# Fitting an antibody to an arginine-rich patch on an S4 domain protein

How does a binder grip a surface that is partly greasy and partly charged? This site, on an RNA-binding S4 domain-containing protein from Acetobacter, sets phenylalanines and prolines beside a cluster of arginines. Burying the nonpolar groups pays, but pulling charged ones away from water costs energy unless they find partners.

Target sequence: MNHNQSSTPKPSPCQPESFRASFALFSLIPIYAPQFCRTNGEARRLVRGGALEVNGKPAICENMPVSVGDTVVVCPRSKTRRFVFTVSDPSQDANRGI

Starting antibody Fv: VH: QVQLVQSGAEVKKPGSSVKVSCKVSGGTFRYSEFNWVRQAPGQGLEWMGRIIVKFGTTNYAQKFQGRVTITADESTSTAYMELSSLRSEDTAVYYCARVHQLVQSFIWGQGTMVTVSS VL: DIQMTQSPSSLSASVGDRVTITCQASQDIENYLNWYQHKPGKAPNLLISDATTLQTGVPSRFSGSGSGTHFTFTISSLQPEDIATYYCQHYDDDRPWTFGQGTKLEIK

In silico complex, binder last:
């Protein structure tokens, strides 16, 4: 990927961005796509098995940071199981009440 | 601030059951996984089992299979652990711990002393 | 199941000493390991999550390191209020939690 040759280092795909809210990819799947997995452990294995894309790019690791407005695709190569969701702040009330 | 408040101390006879409650205040209940951990006098921490509230999924430690039941009541934001066929060896402090499924935070209740004596 | 072997089982140290506690996992657990401080009559107090992440409000003298099967917990300069039993804990979303047997820390 050569879209930007900035001198400022990019955030690692496996590290949360420090300046805005993000969530680990695996933790979103049971919330948005419970038909695929019901535990975070199942979700971690699903990501490690290569079944996820974020914003059109394959997920590299289970804890890949995902922000509000990002698009996640489950089973992107399956015509019968492909599922798309957009993150819409699943933790808004939870964060205030944690 | 999220808090877990457990039910009070209990004294039980061998062969009876105890049901310990763990109420969540100041936070969501639905995105919670509740784990139950006990500590007998002079012993370490011992995991008993858990429930994932959204799906009602439970898993129990082999040692407690058949004696422990973990449940959750969304209407009261309360998780429960019931231990049956009590023995003197079950005398312990029982803790609930909540893991928030999204943010992975760990929060513990204050503990409930259960004493089993004849 | 994962077994956690914690060492030493007890230790005694002076105020200001560096204290080191280790935890060995029976198989690779990546960084899914917590360190707790547990004082009598209190709930376990999470100090370090994910092997290295210091929890909010925990003094910087506490630290954790390691990954895979070998983990180290350090108090850089022991304080009187650090008297407690310390536990490592492997957590997993699908498997039983497992705790080390604990390390009882006393001040000389």
């Amino acid at each position: 990927m050569n879209h930007n040759q900035s001198s400022t280092p990019k955030p690692s795909p496996c590290q949360p961005e420090s300046f805005r809210a993000s969530f680990a990819l695996f933790s979103l799947i049971p919330i948005y796509a419970p038909q695929f997995c019901r535990t975070n452990g199942e979700a971690r294995r699903l990501v490690r098995g290569g079944a996820l894309e974020v914003n059109g790019k394959p997920a590299i690791c289970e804890n890949m940071p995902v922000s509000v407005g990002d698009t996640v695709v489950v089973c992107p190569r399956s015509k019968t199981r492909r599922f798309v969701f957009t993150v819409s702040d699943p933790s808004q009330d939870a964060n205030r009440g944690i | 601030q999220v808090q877990l408040v457990q039910s009070g101390a209990e004294v039980k006879k061998p062969g009876s059951s105890v049901k310990v409650s763990c109420k969540v205040s100041g936070g969501t209940f639905r995105y919670s996984e509740f784990n139950w951990v006990r500590q007998a006098p002079g012993q370490g921490l011992e995991w008993m089992g858990r429930i994932i509230v959204k799906f009602g999924t439970t898993n129990y430690a082999q040692k407690f299979q058949g004696r422990v039941t973990i449940t959750a009541d969304e209407s009261t934001s309360t998780a429960y652990m019931e231990l049956s066929s009590l023995r003197s060896e079950d005398t312990a402090v029982y803790y609930c711990a909540r893991v928030h499924q999204l943010v992975q935070s760990f929060i513990w209740g204050q503990g409930t002393m259960v004493t089993v004596s004849s | 199941d994962i077994q956690m072997t914690q060492s030493p089982s007890s230790l005694s140290a002076s105020v200001g000493d560096r204290v080191t506690i280790t935890c060995q996992a029976s198989q690779d657990i990546e960084n899914y390991l917590n360190w707790y401080q547990h004082k009598p009559g209190k709930a376990p107090n999470l100090l370090i999550s994910d092997a290295t992440t210091l929890q909010t409000g925990v003094p910087s003298r506490f630290s954790g390191s390691g990954s895979g099967t070998h983990f180290t917990f350090t108090i850089s300069s022991l304080q009187p209020e650090d008297i407690a039993t310390y536990y490592c804990q492997h957590y997993d979303d699908d498997r039983p939690w497992t705790f080390g047997q604990g390390t009882k820390l006393e001040i000389k």

Every structure here is computed, and every gain, loss or tie is an estimate rather than a measurement. H: and L: mark the antibody's heavy and light chains, each numbered sequentially, and unprefixed residues belong to the target. Each variant is built on the baseline, the best design so far, and compared with it.

## H:I52Q

H:I52, in CDR-H2, rests against T39. Should we expect glutamine to leave binding intact or change it?

Change it for the better, the prediction says, and this becomes the baseline. H:Q52 hydrogen-bonds to the backbone of R38, so an amide probably suits this exposed loop better than hydrocarbon does. Elsewhere, L:D92 gains a salt bridge with R44, while H:K54 loses its bond to P30.

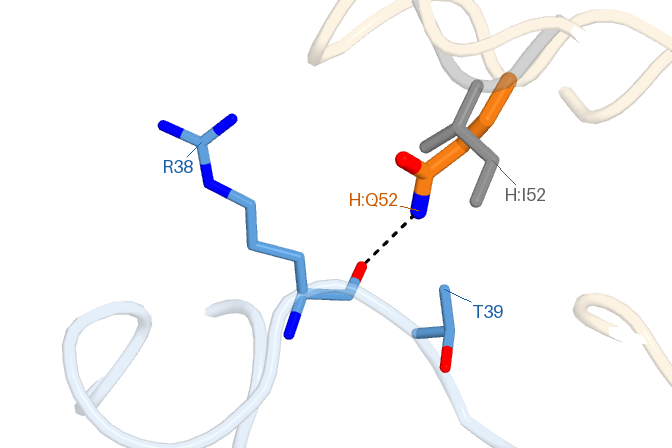
H:I52Q beside R38 and T39, with the old side chain in gray, the new one in orange and target residues in blue. Dashes in these pictures mark polar contacts in a single prediction; the text counts only contacts that most of the models share.

## H:Y31A

H:Y31, in CDR-H1, leans on I31. What happens if it shrinks to alanine?

Expect roughly unchanged binding, so the baseline stands. H:A31 touches A94 instead, which suggests that the ring's contact with I31 is dispensable.

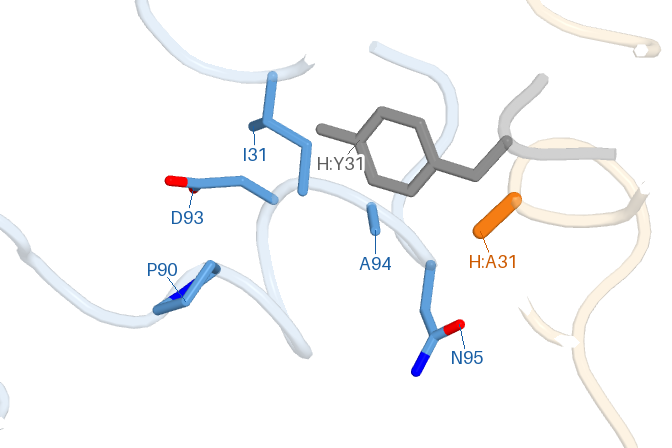
H:Y31A with target residues I31, P90, D93, A94 and N95.

## L:E30Y

L:E30, in CDR-L1, forms a salt bridge with R48 but sits near the like-charged E62. Could tyrosine weaken the interaction?

Unlikely: predicted binding stays similar, and the swap is not kept. L:Y30 lies against R48, and the link from L:D92 to R44 disappears. Relief from charge repulsion may offset the lost ion pairs.

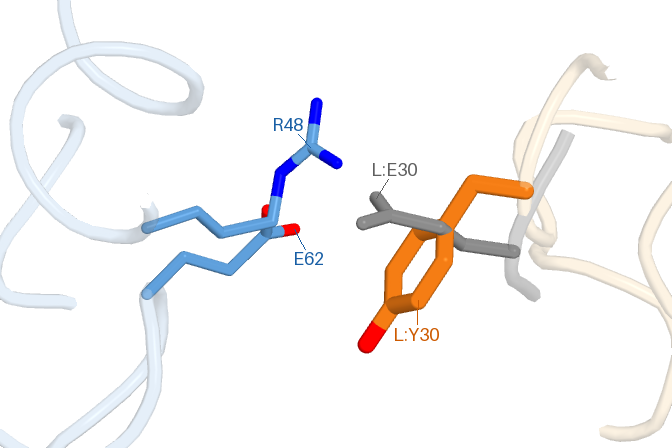
L:E30Y with R48 and E62.

## H:L102A + L:Y32L

H:L102, in CDR-H3, nestles among F23, P90 and S91 and bonds to S27 through its backbone. L:Y32, in CDR-L1, touches R44 and hydrogen-bonds to E62. Which binds more strongly, this variant or the baseline?

The baseline, by prediction. The antibody repositions, with H:A102 keeping only P90 and the S27 bond, and L:L32 keeping R44 but not E62. Either the lost nonpolar bulk or the missing hydroxyl could be responsible.

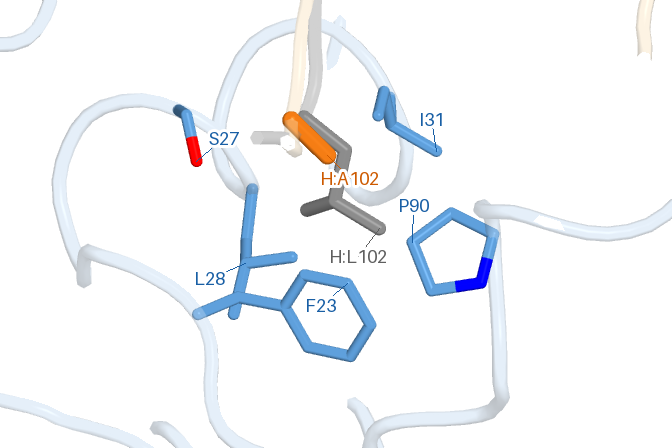
H:L102A with F23, S27, L28, I31 and P90, the old binder laid onto the new pose.

## L:D92G

L:D92, in CDR-L3, pairs with R44. If only improvements are worth keeping, does glycine qualify?

It doesn't; computed binding goes down. L:G92 makes no lasting contact. L:D93 takes over R44 but lets go of T39, N40 and G41, so the cost may lie in rearranging the loop as well as in removing a charge.

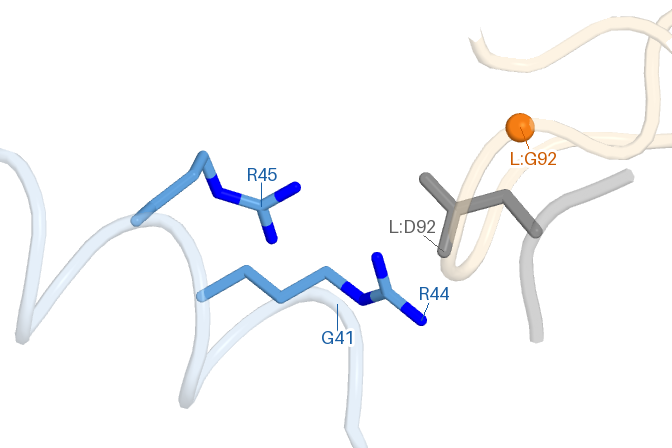
L:D92G with G41, R44 and R45.

## H:F55M

H:F55, in CDR-H2, sits against P34 and R38. Will methionine preserve binding or change it?

Predicted binding changes greatly for the worse. The variant cannot be placed reliably on the target, so there are no new contacts to read. A flexible chain plausibly fails to replace a flat ring against proline and arginine.

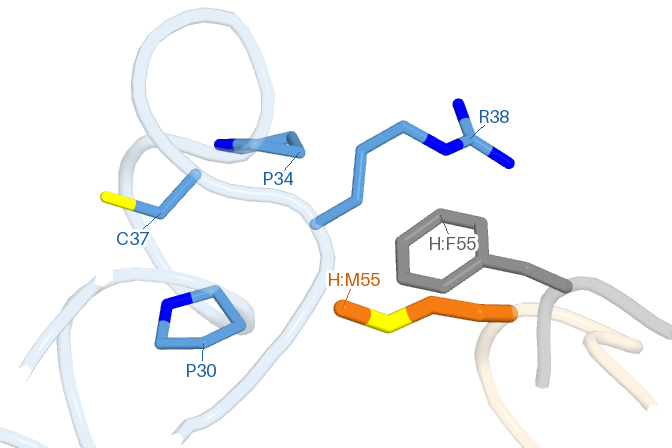
H:F55M with P30, P34, C37 and R38.

## H:H100L

H:H100, in CDR-H3, contacts I98, the target's last residue. What should we expect from leucine?

Weaker binding, probably. The antibody settles differently, and H:L100 only grazes G97 and I98. Greater hydrophobicity apparently does not make up for a poorer fit.

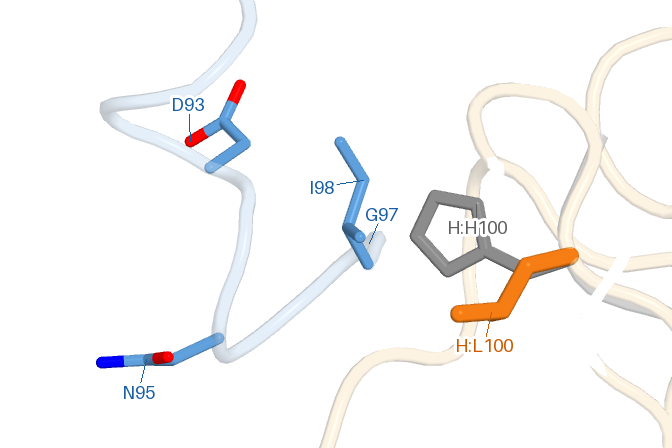
H:H100L with target residues D93, N95, G97 and I98.

## H:Y31L + L:D93Y

H:Y31 touches I31, while L:D93, in CDR-L3, contacts T39 and N40 and bonds to the backbone of N40 and G41. Could this pair weaken the interaction?

Probably not: modelled binding is about level, and the baseline stays. In an altered pose, H:L31 meets A94 and L:Y93 spreads across F26, N40, G41 and R44. The ring's broader contact may simply balance the lost hydrogen bonds.

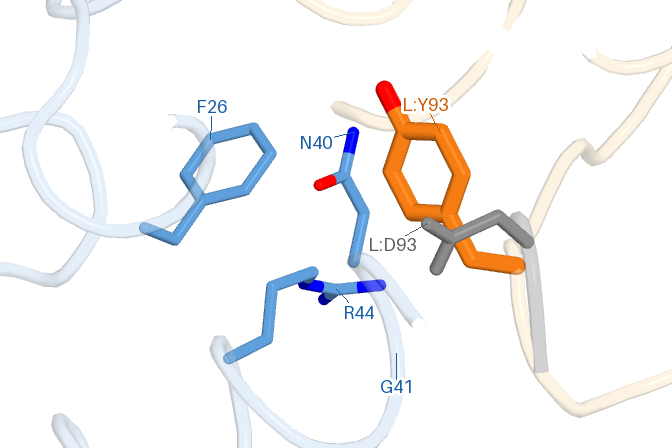
L:D93Y with F26, N40, G41 and R44, the old binder laid onto the new pose.

## H:F55L

Leucine now replaces the H:F55 ring that lies against P34 and R38. How does the variant rank against the baseline?

The baseline is predicted to bind far more strongly. As with methionine, no dependable arrangement emerges, which suggests that being greasy is not enough here.

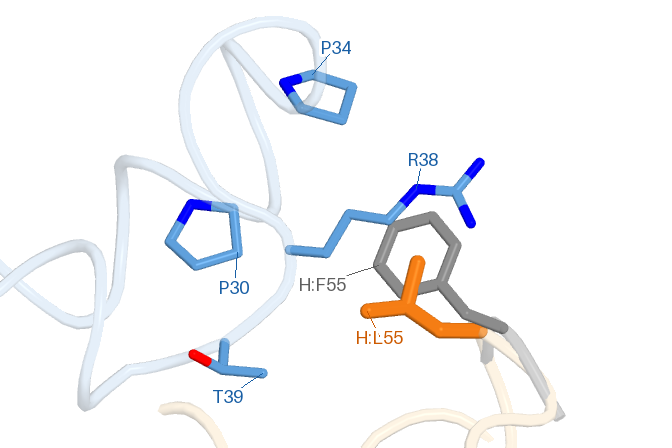
H:F55L with P30, P34, R38 and T39, the variant laid onto the earlier design's pose.

## L:D93G

Glycine removes the side chain of L:D93, which lies along T39, N40 and G41. Does that count as an improvement?

It does; predicted binding goes up, and the swap joins H:I52Q in the baseline. L:G93 bonds to G41 backbone to backbone. L:D50 replaces L:D92 as the partner of R44, and L:Y32 gains a hydrogen bond to R48. Glycine may let the loop settle against the helix in a way that neither aspartate nor tyrosine allows.

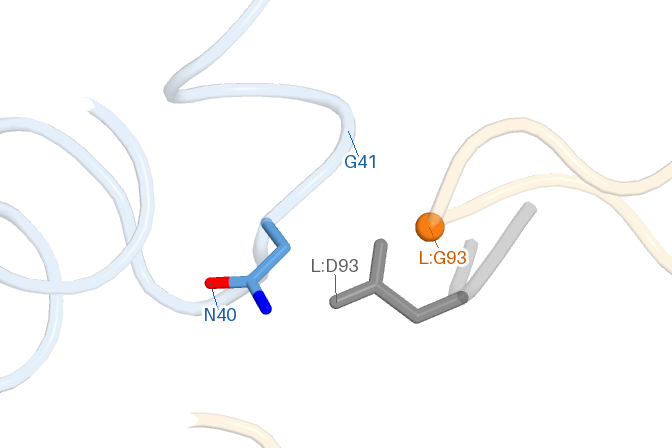
L:D93G with N40 and G41, the old binder laid onto the new pose.

## H:Y31S + H:F55L

H:Y31 now touches I31 and the target's D93 and bonds to the backbone of P90. H:F55 still covers P34 and R38. Does binding hold steady when both are swapped?

No, it is predicted to fall sharply, with no trustworthy placement. H:F55L did the same alone on the previous baseline, so we learn little about the serine.

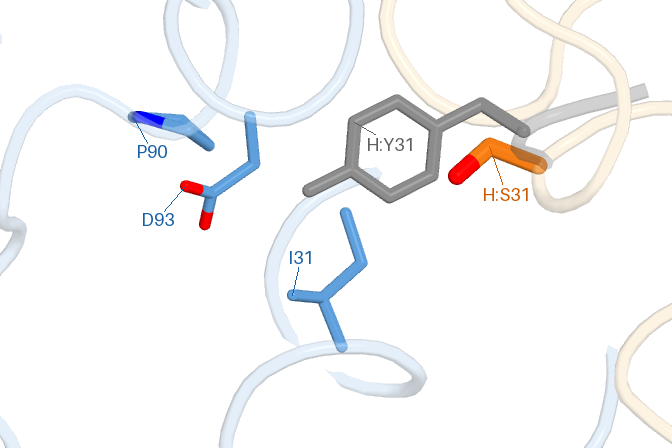
H:Y31S with target residues I31, P90 and D93.

## H:R30L

H:R30, in CDR-H1, just brushes the target's D93. What would leucine do?

Expect much the same binding, which leaves the baseline in place. H:L30 finds no stable partner, and the arginine probably had little to lose in this pose.

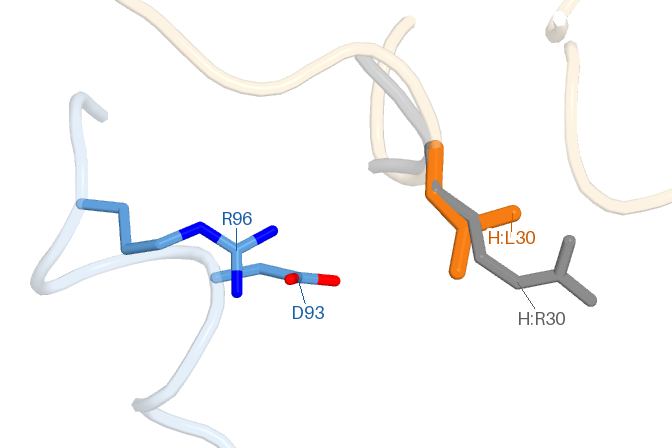
H:R30L with target residues D93 and R96.

## H:Q104Y + L:D92S

H:Q104, in CDR-H3, touches F26 and hydrogen-bonds to N40, while L:D92 now pairs with R45. Might these swaps weaken the interaction?

Yes, and severely, according to the prediction, which yields no convincing complex. Tyrosine may crowd the space near F26, and serine gives up a salt bridge, but their effects cannot be separated.

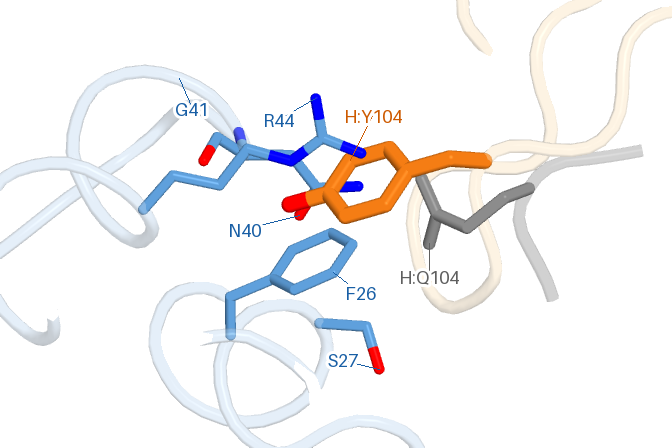
H:Q104Y with F26, S27, N40, G41 and R44, the variant laid onto the earlier design's pose.

## H:Y31A + L:E30Y

H:Y31 contacts I31, P90 and the target's D93. L:E30 pairs with R48 and bonds to the target's histidine H3. Which comes out ahead, the double swap or the baseline?

The variant appears stronger, and both swaps enter the baseline. H:A31 meets A94 and L:Y30 lies against R48. The antibody shifts, bringing H:T28 and H:R30 onto N95.

Each swap was neutral alone before L:D93G, so the gain may depend on their pairing, on that glycine, or on both. A smaller residue at H:31 may give CDR-H1 room to approach the target's tail.

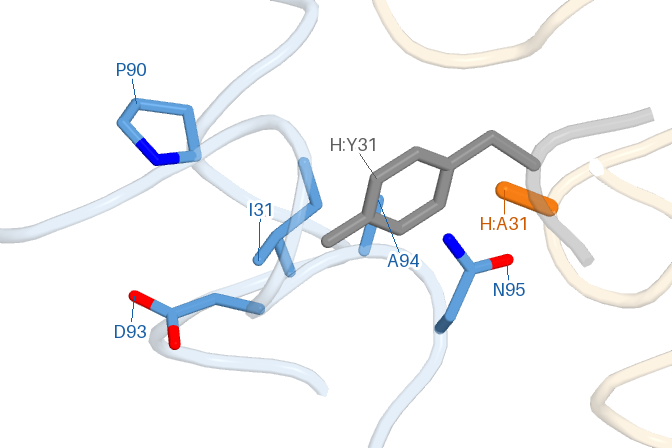
H:Y31A with target residues I31, P90, D93, A94 and N95.

## H:L102V + L:D94T

H:L102 contacts F23, P90, S91 and S27. L:D94, in CDR-L3, touches T39 and G41 and forms a salt bridge with R45. Does this pair earn a place?

It doesn't; modelled binding drops. H:V102 keeps F23 and P90 but loses S91 and the S27 bond. L:T94 hydrogen-bonds to T39 and the backbone of G41 and E42, but gives up R45. The shorter reach, the lost charge or both could explain the result.

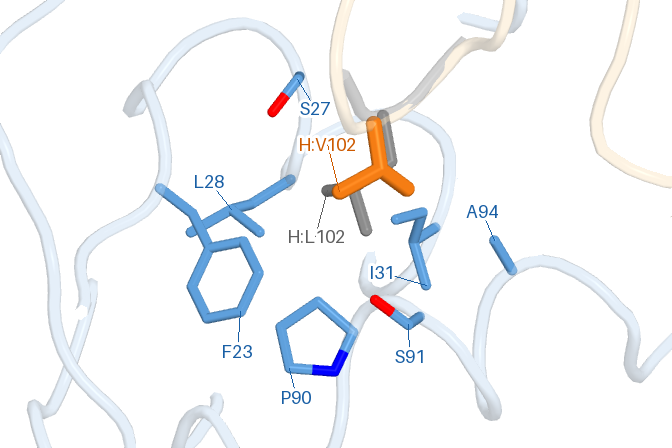
H:L102V with F23, S27, L28, I31, P90, S91 and A94.

## L:Y30E + L:D94V

This variant restores glutamate where L:Y30 lies against R48, and puts valine where L:D94 pairs with R45. Should binding stay intact or change?

Expect a large change for the worse. L:E30 bridges to R45 and R48, and L:V94 touches G41 and E42, but H:Q101 loses its bonds to S27 and N40 and its contact with I31. New salt bridges apparently cannot cover those losses, though neither swap can be blamed alone.

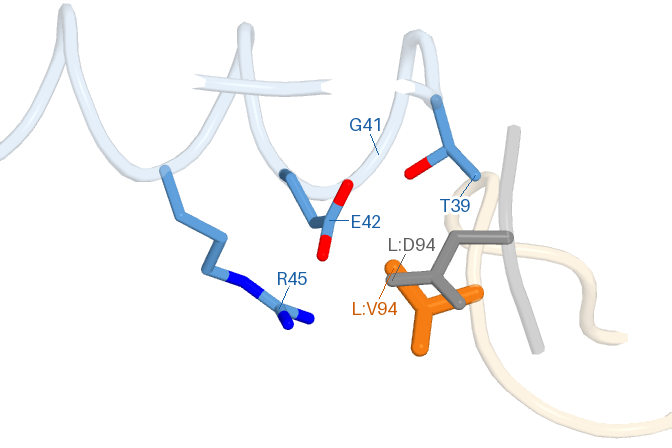
L:D94V with T39, G41, E42 and R45.

## H:T28R

H:T28, in CDR-H1, rests on N95. What would you expect from arginine?

Likely weaker binding. H:R28 reaches to I98 instead, and H:R30 loses its bond to the backbone of N95. The long side chain may disturb the loop's fit along the tail.

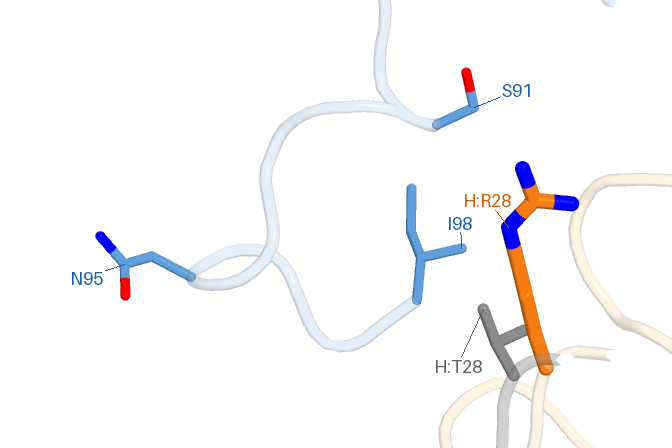
H:T28R with S91, N95 and I98.

## H:F55H

H:F55 now contacts I98 as well as P34 and R38. Could histidine weaken the interaction?

Yes, it likely does, though the predicted drop is milder than methionine or leucine caused on an earlier baseline. H:H55 keeps only R38, H:Q52 loses its bond there, and H:Q101 leaves S27 and I31. A flat ring seems to help, but this smaller, more polar one covers less.

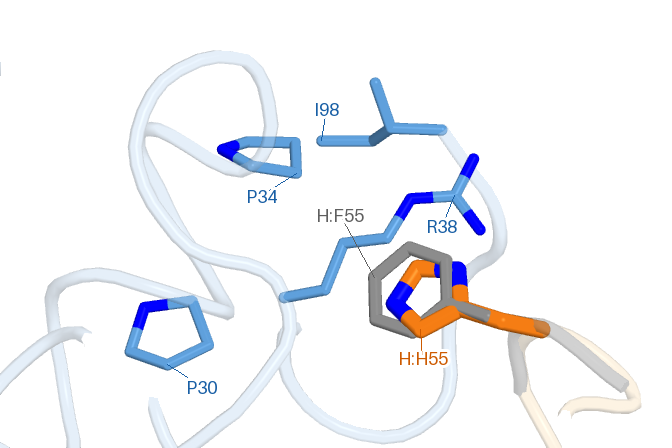
H:F55H with P30, P34, R38 and I98.

## The overall best design

The best design carries H:Y31A + H:I52Q + L:E30Y + L:D93G. It is predicted to bind far better than the start, with a confidently modelled interface.

Final antibody: VH: QVQLVQSGAEVKKPGSSVKVSCKVSGGTFRASEFNWVRQAPGQGLEWMGRIQVKFGTTNYAQKFQGRVTITADESTSTAYMELSSLRSEDTAVYYCARVHQLVQSFIWGQGTMVTVSS VL: DIQMTQSPSSLSASVGDRVTITCQASQDIYNYLNWYQHKPGKAPNLLISDATTLQTGVPSRFSGSGSGTHFTFTISSLQPEDIATYYCQHYDGDRPWTFGQGTKLEIK

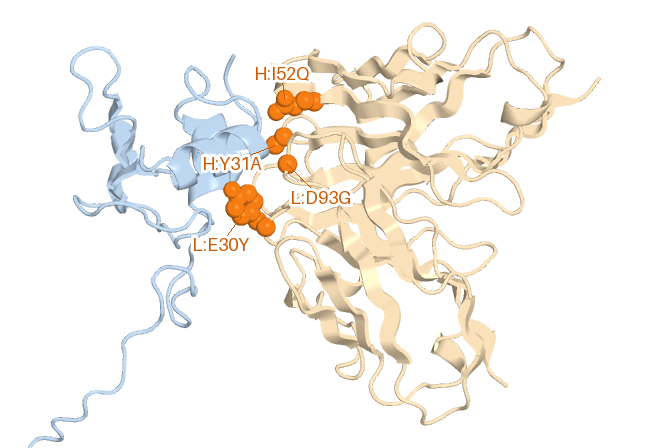
The whole final complex, with the target in pale blue, the binder in pale orange and side chains that differ from the start as orange spheres.

## What this target wants

The predictions most clearly favor phenylalanine at H:55, against P34, R38 and I98, with glutamine at H:52 bonding to the backbone of R38. In CDR-H3, H:L102 supplies nonpolar bulk near F23 and P90, H:Q101 offers an amide to S27 and N40, and H:Q104 meets F26. Support for leucine and H:Q104 comes from paired swaps, and H:Q101 was never varied.

Along the arginine-rich helix, they favor aspartates at L:92 and L:94 for R45, glycine at L:93 against G41, and tyrosines at L:30 and L:32 around R48 and R44. Of these, only L:92 and L:93 show an effect in single swaps. At the tail, the favored arrangement has small residues at H:28 and H:31, while H:R30 and H:K54 bond to the target's backbone.

The predictions argue against aliphatic or more polar replacements for H:F55, leucine at H:100 and arginine at H:28. Every variant that shortens H:L102 or removes the charge at L:92 or L:94 also ranks lower. Extra salt bridges are no guarantee of better predicted binding, and a neutral swap can deserve another look once the rest of the interface has changed.